# Mutating a minibinder against FAD synthase

The target is FAD synthase from the Parcubacteria group.

Target sequence: MVFGTFDGLHDGHLNFFKQARKLAVESFLIVSVARDKNVLKIKGKFPVFNEKKRIFLVKKCKLVDKAVLSGIENHIPHIIKENPNIIALGYDQKVYVRNLRKDLKNKGLIVKIARLNPYKKNIYKNNLLKIKR

Starting binder sequence: ASPAQRRAARAINALVQALNRRLRRELGRDDSPHRQRLIDDIARKSRQLYAAVHAWQRSPGADAELRARMRERLREFRAAVRRLQ

Structure prediction before any mutation:
Amino acid sequence: MVFGTFDGLHDGHLNFFKQARKLAVESFLIVSVARDKNVLKIKGKFPVFNEKKRIFLVKKCKLVDKAVLSGIENHIPHIIKENPNIIALGYDQKVYVRNLRKDLKNKGLIVKIARLNPYKKNIYKNNLLKIKR
Amino acid sequence: ASPAQRRAARAINALVQALNRRLRRELGRDDSPHRQRLIDDIARKSRQLYAAVHAWQRSPGADAELRARMRERLREFRAAVRRLQ
């Protein structure tokens, strides 16, 4: 499972999806698309494309098996609903991994959490899997 | 990846997903330190199992030793889940 705004798909997003799929032999990529008002709250402005358009574009991507809108207030409830085996985070996504892992465990979800590399092919060290049947 | 590697990955994912559904159903019923230690051990075994699967799938050809190590990690994971009774 991966997360982002995805305000029009570009090569950086496609690389991000490719890295996430390589974490697993039999990958099923779930993409959580941020809601418009959550983007406004975090970034101080609305995205160029609204959430309906953004999720539509993500759903059309051949690398994506399932696209969902994020939770309204936080990610925990919709992560639990999707029941992923692996969460893949972008290098620049500001998430305290140990806190996220603990919060998900306390809600009854054992999950592997991985960091992906930035869209520069110079450094590559992630080794984690995301698989859903 | 070989058909055998793909089947193993699917089976392991199904086991972890079933475990997570069980943990959610039982949430709040037993918060004892003993139960939390069992869940932490299962989580460690799950990470070890995924690492063994990943090593096996990245090896050139069908490495019988890496397959056997993956099967050992799977047995350890299942034993840890059985202790959660």
């Amino acid at each position: 499972m991966v997360f982002g705004t995805f305000d029009g798909l570009h090569d950086g997003h496609l690389n991000f999806f490719k890295q996430a799929r390589k974490l697993a032999v039999e990958s099923f990529l779930i993409v959580s698309v941020a809601r418009d008002k959550n983007v406004l709250k975090i970034k101080g402005k609305f995205p160029v494309f609204n959430e309906k358009k953004r999720i539509f574009l993500v759903k059309k991507c051949k690398l994506v098996d399932k696209a969902v809108l994020s939770g309204i207030e936080n990610h925990i409830p919709h992560i639990i609903k999707e029941n992923p085996n692996i969460i893949a985070l972008g290098y620049d996504q500001k998430v305290y991994v140990r806190n996220l892992r603990k919060d998900l465990k306390n809600k009854g979800l054992i999950v592997k959490i991985a960091r992906l590399n930035p869209y520069k092919k110079n450094i590559y060290k992630n080794n984690l899997l995301k698989i859903k049947r | 990846a070989s058909p055998a590697q793909r089947r193993a990955a699917r089976a392991i994912n199904a086991l972890v997903q079933a475990l997570n559904r069980r943990l959610r159903r039982e949430l709040g019923r037993d918060d004892s330190p003993h139960r939390q230690r069992l869940i932490d051990d299962i989580a460690r075994k799950s990470r070890q199992l995924y690492a063994a699967v990943h090593a096996w799938q990245r090896s050139p050809g069908a490495d019988a030793e890496l397959r056997a190590r993956m099967r050992e990690r799977l047995r350890e994971f299942r034993a840890a889940v059985r202790r959660l009774q």

All structures and outcomes here are computed predictions, and none has been checked in the lab.

## Design 1: I42F

The predicted effect of I42F on binding is negative. In the starting binder, I42 sits on helix 2 and only grazes target I110. With phenylalanine there, the model cannot place the binder on the target reliably. Both side chains are hydrophobic, so the likely problem is shape: a rigid ring may not fit the space that isoleucine occupies. The starting design remains the running best.

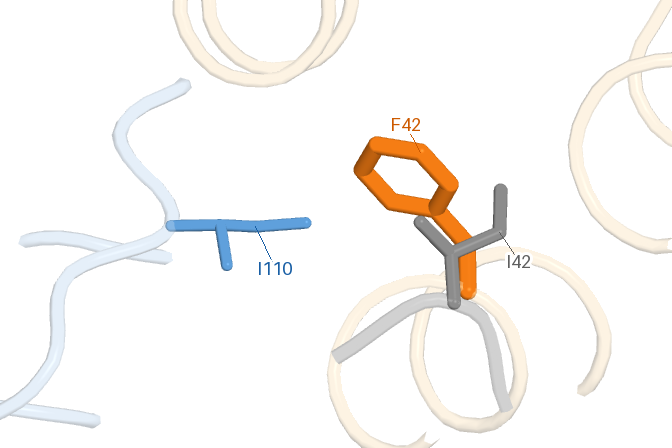
I42F overlaid on the earlier design's pose near target I110, with the old side chain in gray, the new one in orange and the target in blue. Here and below, any dashes link polar atoms that lie close in one sampled model; some don't hold up in repeat predictions, and the text doesn't count them.

## Design 2: H54V

The H54V variant, built from the running best, is predicted to bind about equally well. H54, on helix 2, has no consistent partner on the target, and valine only brushes target L23. Little is lost or gained at the interface, which fits the neutral result. Histidine stays.

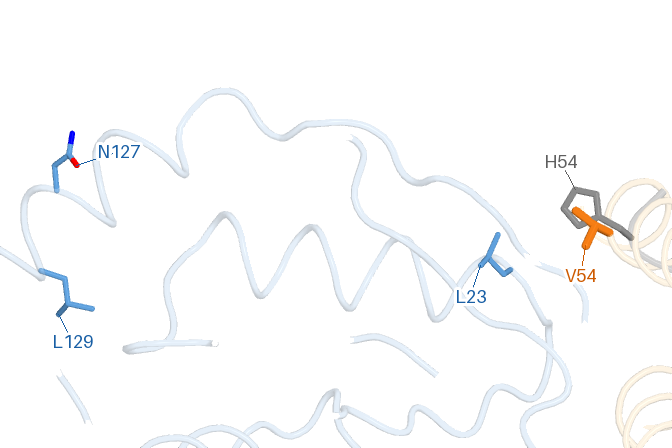
H54V with target L23, N127 and L129.

## Design 3: N20W

N20W leaves the binder much weaker in the prediction. N20, on helix 1, rests against target L109 and I110 and hydrogen-bonds to the I110 backbone. The tryptophan variant has no dependable binding mode. A small amide is well suited to reaching an exposed loop backbone, whereas a bulky indole probably breaks that bond and crowds the loop. N20 is kept.

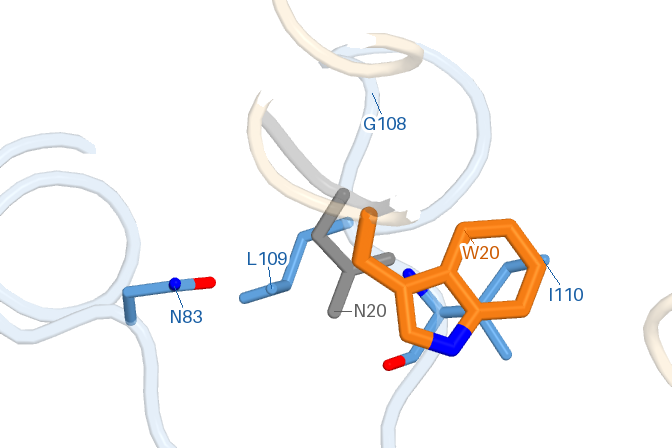
N20W overlaid on the earlier design's pose, with target N83, G108, L109 and I110.

## Design 4: L19P

Think of L19P as a downgrade to predicted binding. L19 makes only light contact with target I110, yet the proline variant cannot be positioned with any confidence. Proline lacks the backbone NH needed for helical hydrogen bonding, so it may distort helix 1 right beside N20, as well as removing whatever packing leucine supplies. The mutation is dropped.

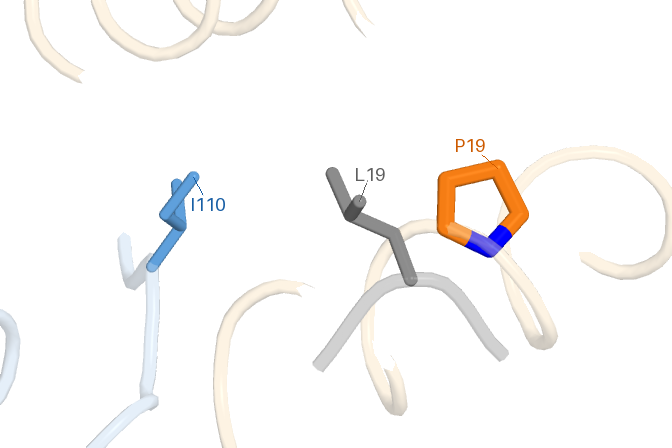
L19P overlaid on the earlier design's pose, with target I110.

## Design 5: R47D

R47D comes back flagged for a large predicted affinity gain. R47, on helix 2, puts a positive charge close to target R101, which is also positive. Aspartate forms a salt bridge with R101 instead, and turning repulsion into attraction is the likeliest source of the gain.

Elsewhere, binder R6 picks up a salt bridge with target E26, while binder R24 and A43 lose their packing against target I80 and I110, respectively. The R47D variant becomes the running best.

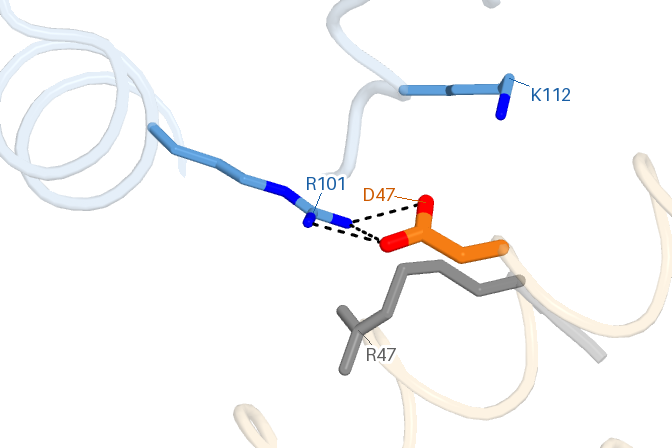
R47D with target R101 and K112.

## Design 6: R10H

The effect of R10H on computed binding is negative. R10, on helix 1, lies against target E26 and forms a salt bridge with it, while histidine hardly reaches that residue. Histidine is shorter and mostly uncharged at neutral pH, which probably makes it a poor partner for this glutamate. Arginine stays.

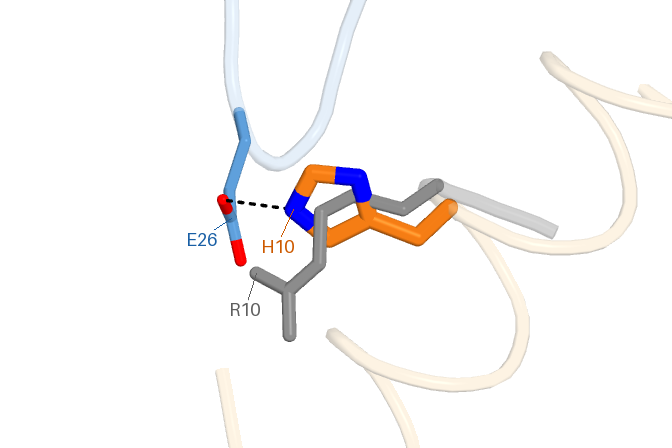
R10H with target E26.

## Design 7: N20F

Built from the running best, the N20F variant is predicted to be by far the weaker binder. As with tryptophan, no trustworthy complex emerges. Phenylalanine's side chain cannot replace asparagine's hydrogen bond to the backbone of target I110. Two aromatics with the same result suggest that this site needs a compact polar group, though they do not separate the cost of bulk from that of the missing bond. N20 stays.

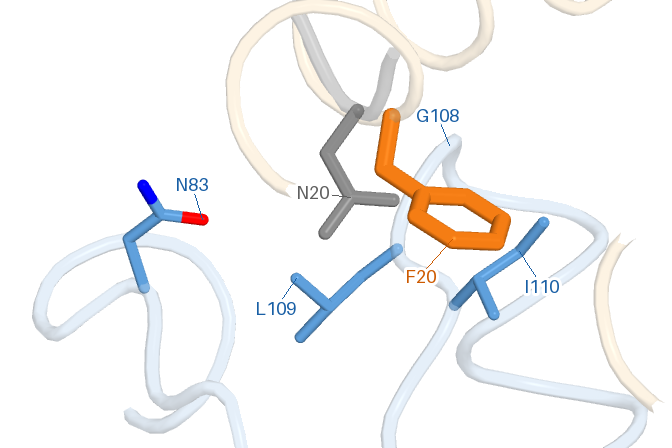
N20F overlaid on the earlier design's pose, with target N83, G108, L109 and I110.

## Design 8: L19Y

L19Y leaves the binder with much weaker predicted binding. Leucine's glancing contact with target I110 gives way to a complex too uncertain to interpret. Tyrosine does not break helices as proline does, so backbone distortion alone is unlikely to explain this position. Leucine may instead fill a snug space that neither replacement fits, and it is retained.

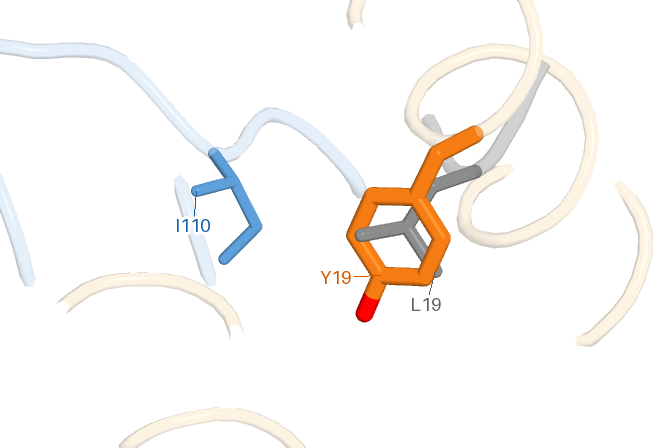
L19Y with target I110.

## Design 9: L27Q

Think of L27Q as a step down in modelled binding. L27 sits in the loop after helix 1, against target K107. Glutamine keeps that contact and adds a hydrogen bond to the backbone of target N106. Meanwhile, binder R6 loses its salt bridge with target E26, and binder R24 trades its hydrogen bond to target N83 for packing and a backbone hydrogen bond at target I80.

New hydrogen bonds must repay the cost of taking polar groups out of water, and these may not. Leucine, which suits the hydrocarbon part of a lysine, stays.

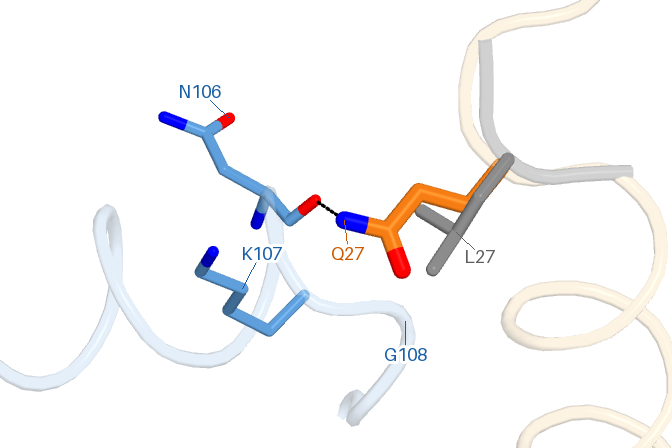
L27Q with target N106, K107 and G108.

## Design 10: A9W

For A9W, the model flags an affinity gain. A9, on helix 1, contacts only target V25. Tryptophan spreads across target A24, V25, E26 and I86 and hydrogen-bonds to the E26 backbone. This patch appears to have room for an indole, which offers both a broad surface and an NH donor. Binder R24 loses its hydrogen bond to target N83, but A9W still joins R47D in the running best.

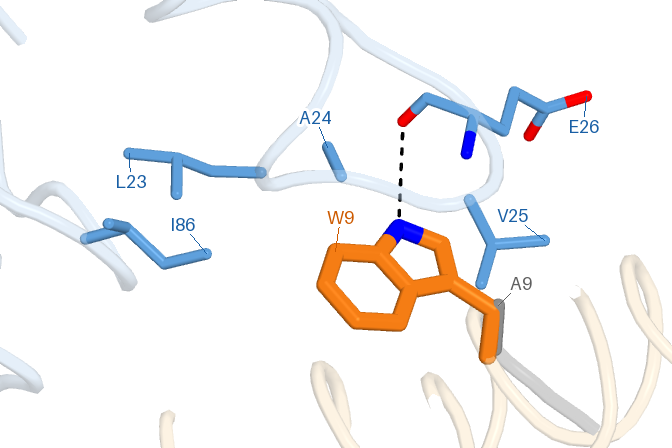
A9W with target L23, A24, V25, E26 and I86.

## Design 11: L19K

The predicted effect of L19K on binding is strongly negative. L19 now sits against target I110, and lysine does too. Binder R24 swaps its hydrogen bond to the target G108 backbone for one to target N83, while binder N13 and Q17 gain contacts with target N85.

These shifts do not readily explain so large a loss. Together with proline and tyrosine, lysine suggests that position 19 needs a nonpolar, helix-friendly residue of about leucine's shape. L19 stays.

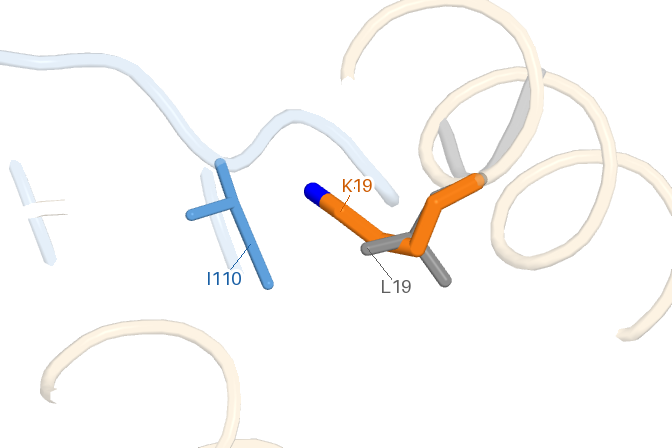
L19K with target I110.

## Design 12: R6N

The R6N variant, made from the running best, is expected to be the weaker binder. In the current model, R6 on helix 1 only skims target V25 and E26. Asparagine contacts E26 and hydrogen-bonds to it, and binder R24 regains its bond to target N83. The contacts alone do not account for the drop, though removing a positive charge near the glutamate may matter. R6 is kept.

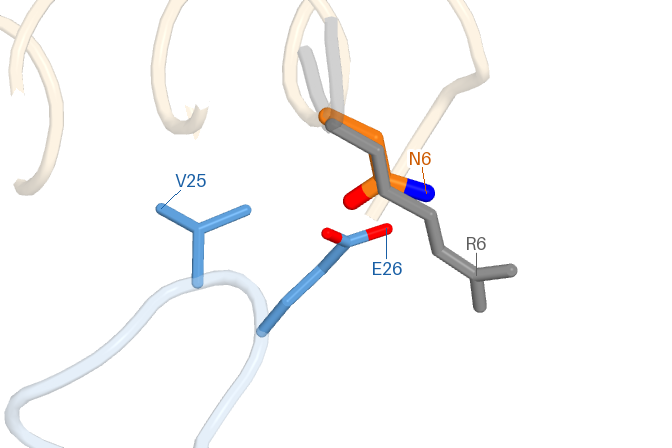
R6N with target V25 and E26.

## Design 13: W9N

W9N leaves the binder weaker, according to the model. Tryptophan's broad packing and backbone hydrogen bond shrink to faint contacts with target A24 and E26. Asparagine can donate a hydrogen bond too, but probably lacks the reach and surface area. With both alanine and asparagine behind it, tryptophan stays.

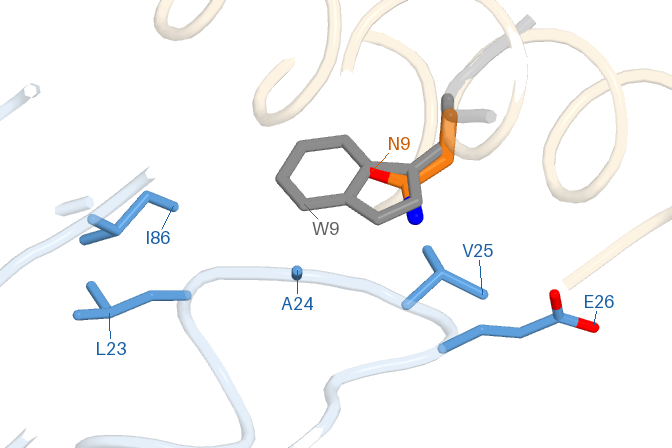
W9N with target L23, A24, V25, E26 and I86.

## Design 14: A1Y

Think of A1Y as a major downgrade to predicted binding. A1, at the binder's N-terminus, scarcely meets target V25, whereas tyrosine settles against it. Binder Q17 and A43 also gain packing with target N85 and I110, respectively. Nothing in these contacts explains the loss, a reminder that a busier interface need not be a better one. Alanine stays.

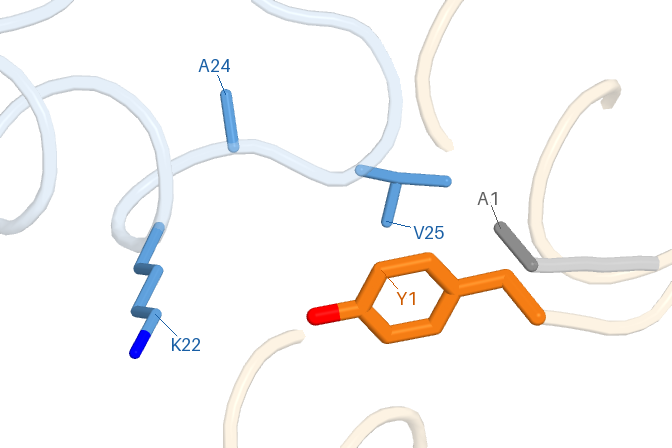
A1Y with target K22, A24 and V25.

## Design 15: Q17N

Q17N is flagged for a predicted affinity gain. Q17, on helix 1, hydrogen-bonds to target N85, and asparagine does the same, so the contacts offer no clear reason. One possibility is that the side chain, now a methylene shorter, gives up less freedom to make the bond. Q17N is carried forward with A9W and R47D.

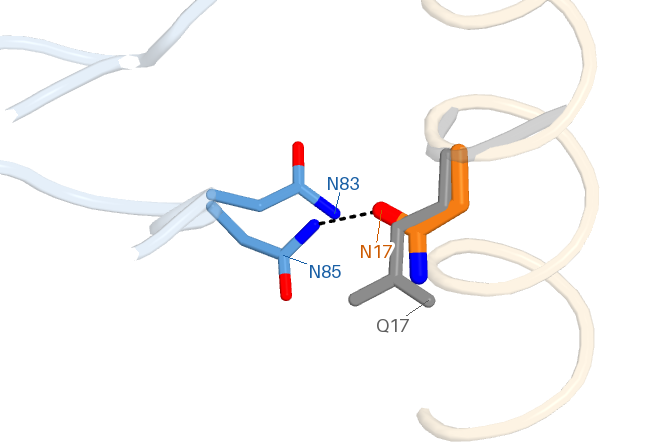
Q17N with target N83 and N85.

## Design 16: Q36N

The computed effect of Q36N on binding is neutral. Q36, on helix 2, lightly touches target K105 and N106, and asparagine makes no lasting contact. The same shortening that helps at position 17 makes little difference here, presumably because this side chain contributes little to begin with. The running best keeps Q36.

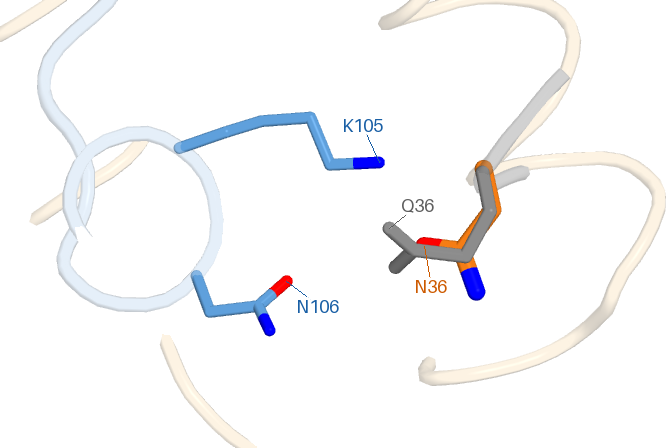
Q36N with target K105 and N106.

## Design 17: D40P

The D40P variant, built from the running best, is predicted to bind far more weakly. D40 forms a salt bridge with target K105, which proline only grazes. Binder L19 gains packing with target I110 and binder R24 a hydrogen bond to target N83, but these evidently do not compensate. Proline removes the charge and may also kink helix 2, and this design cannot separate the two effects. D40 stays.

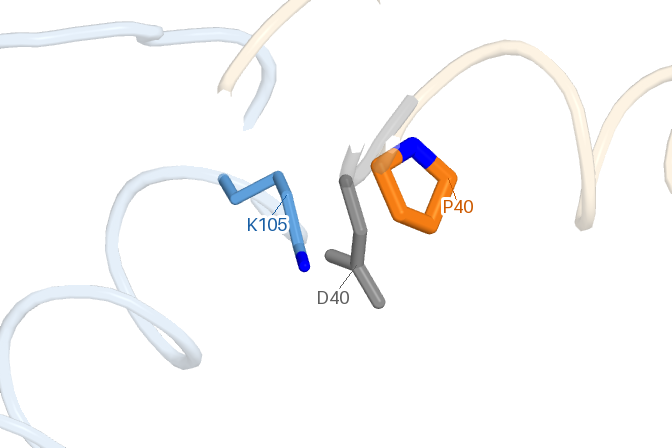
D40P with target K105.

## Design 18: R24Y

R24Y leaves the binder with much lower predicted affinity. R24, on helix 1, lies against target G108 and hydrogen-bonds to its backbone. Tyrosine makes only marginal contact with target K107 and G108. Arginine's flexible chain can steer its donors toward a backbone carbonyl, which a stiff ring probably cannot manage here. Arginine is retained.

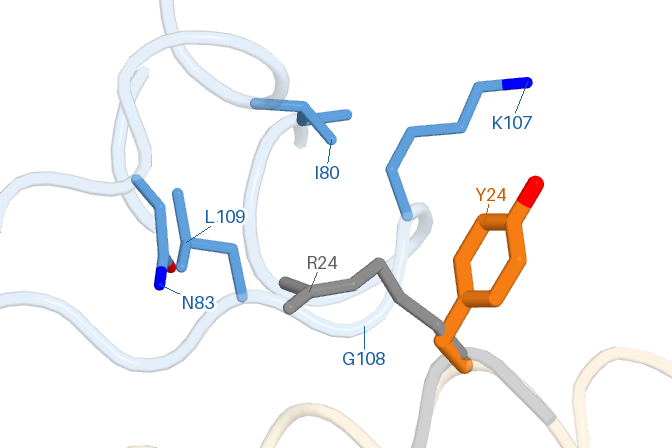
R24Y with target I80, N83, K107, G108 and L109.

## Design 19: Y50L

Think of Y50L as a downgrade to expected binding. Y50, on helix 2, rests against target K112, and leucine keeps that contact, so the cause is not obvious. A flat aromatic ring may cover the lysine better or interact favorably with its charge. Tyrosine stays.

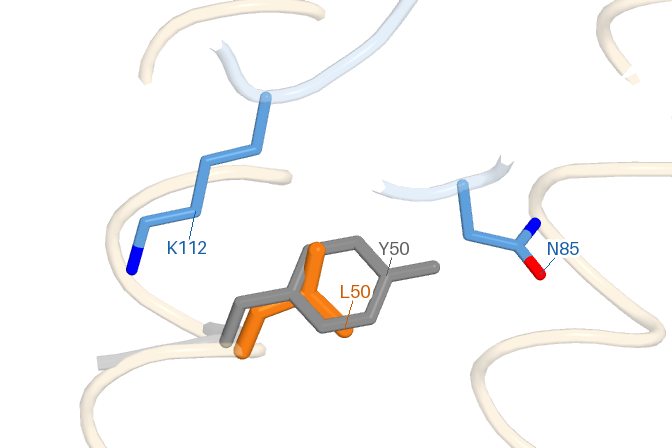
Y50L with target N85 and K112.

## The final design and what this target wants

The overall best is design 15, which carries A9W, Q17N and R47D. It is predicted to bind far better than the starting binder, and its interface is modelled with confidence.

Final binder sequence: ASPAQRRAWRAINALVNALNRRLRRELGRDDSPHRQRLIDDIARKSDQLYAAVHAWQRSPGADAELRARMRERLREFRAAVRRLQ

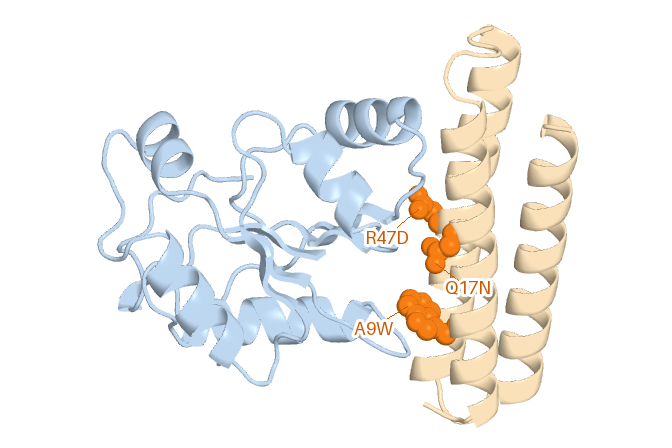
The whole final complex, with the target in pale blue, the binder in pale orange and the side chains changed by A9W, Q17N and R47D as orange spheres.

On helix 1, the predictions favor tryptophan at position 9 to cover target A24, V25, E26 and I86, flanked by arginines at 6 and 10 that pair with target E26. Farther along, they favor hydrogen bonders of suitable length: asparagine at 17 for target N85, asparagine at 20 for the target I110 backbone, and arginine at 24 for the target G108 backbone.

Around the target's K107 to I110 stretch, the binder's aliphatic L19, L27 and I42 fare better than every replacement tried. Binder L23 also packs there, though no design tests it.

On helix 2, the predictions favor acidic residues opposite the target's basic ones, with D40 facing target K105 and D47 facing target R101. Tyrosine is preferred to leucine at 50, beside target K112. Binder positions 36 and 54 each tolerate the one mutation tried, although H54 does contact target L23 and the K22 backbone in the final model.

The predictions argue against a positive charge at binder position 47, aromatics at 1, 19, 20, 24 or 42, lysine at 19, and proline at the helical positions 19 and 40. Of the bulky replacements tried, only the one at position 9 pays off, so match size and charge to each patch before trying to add contacts.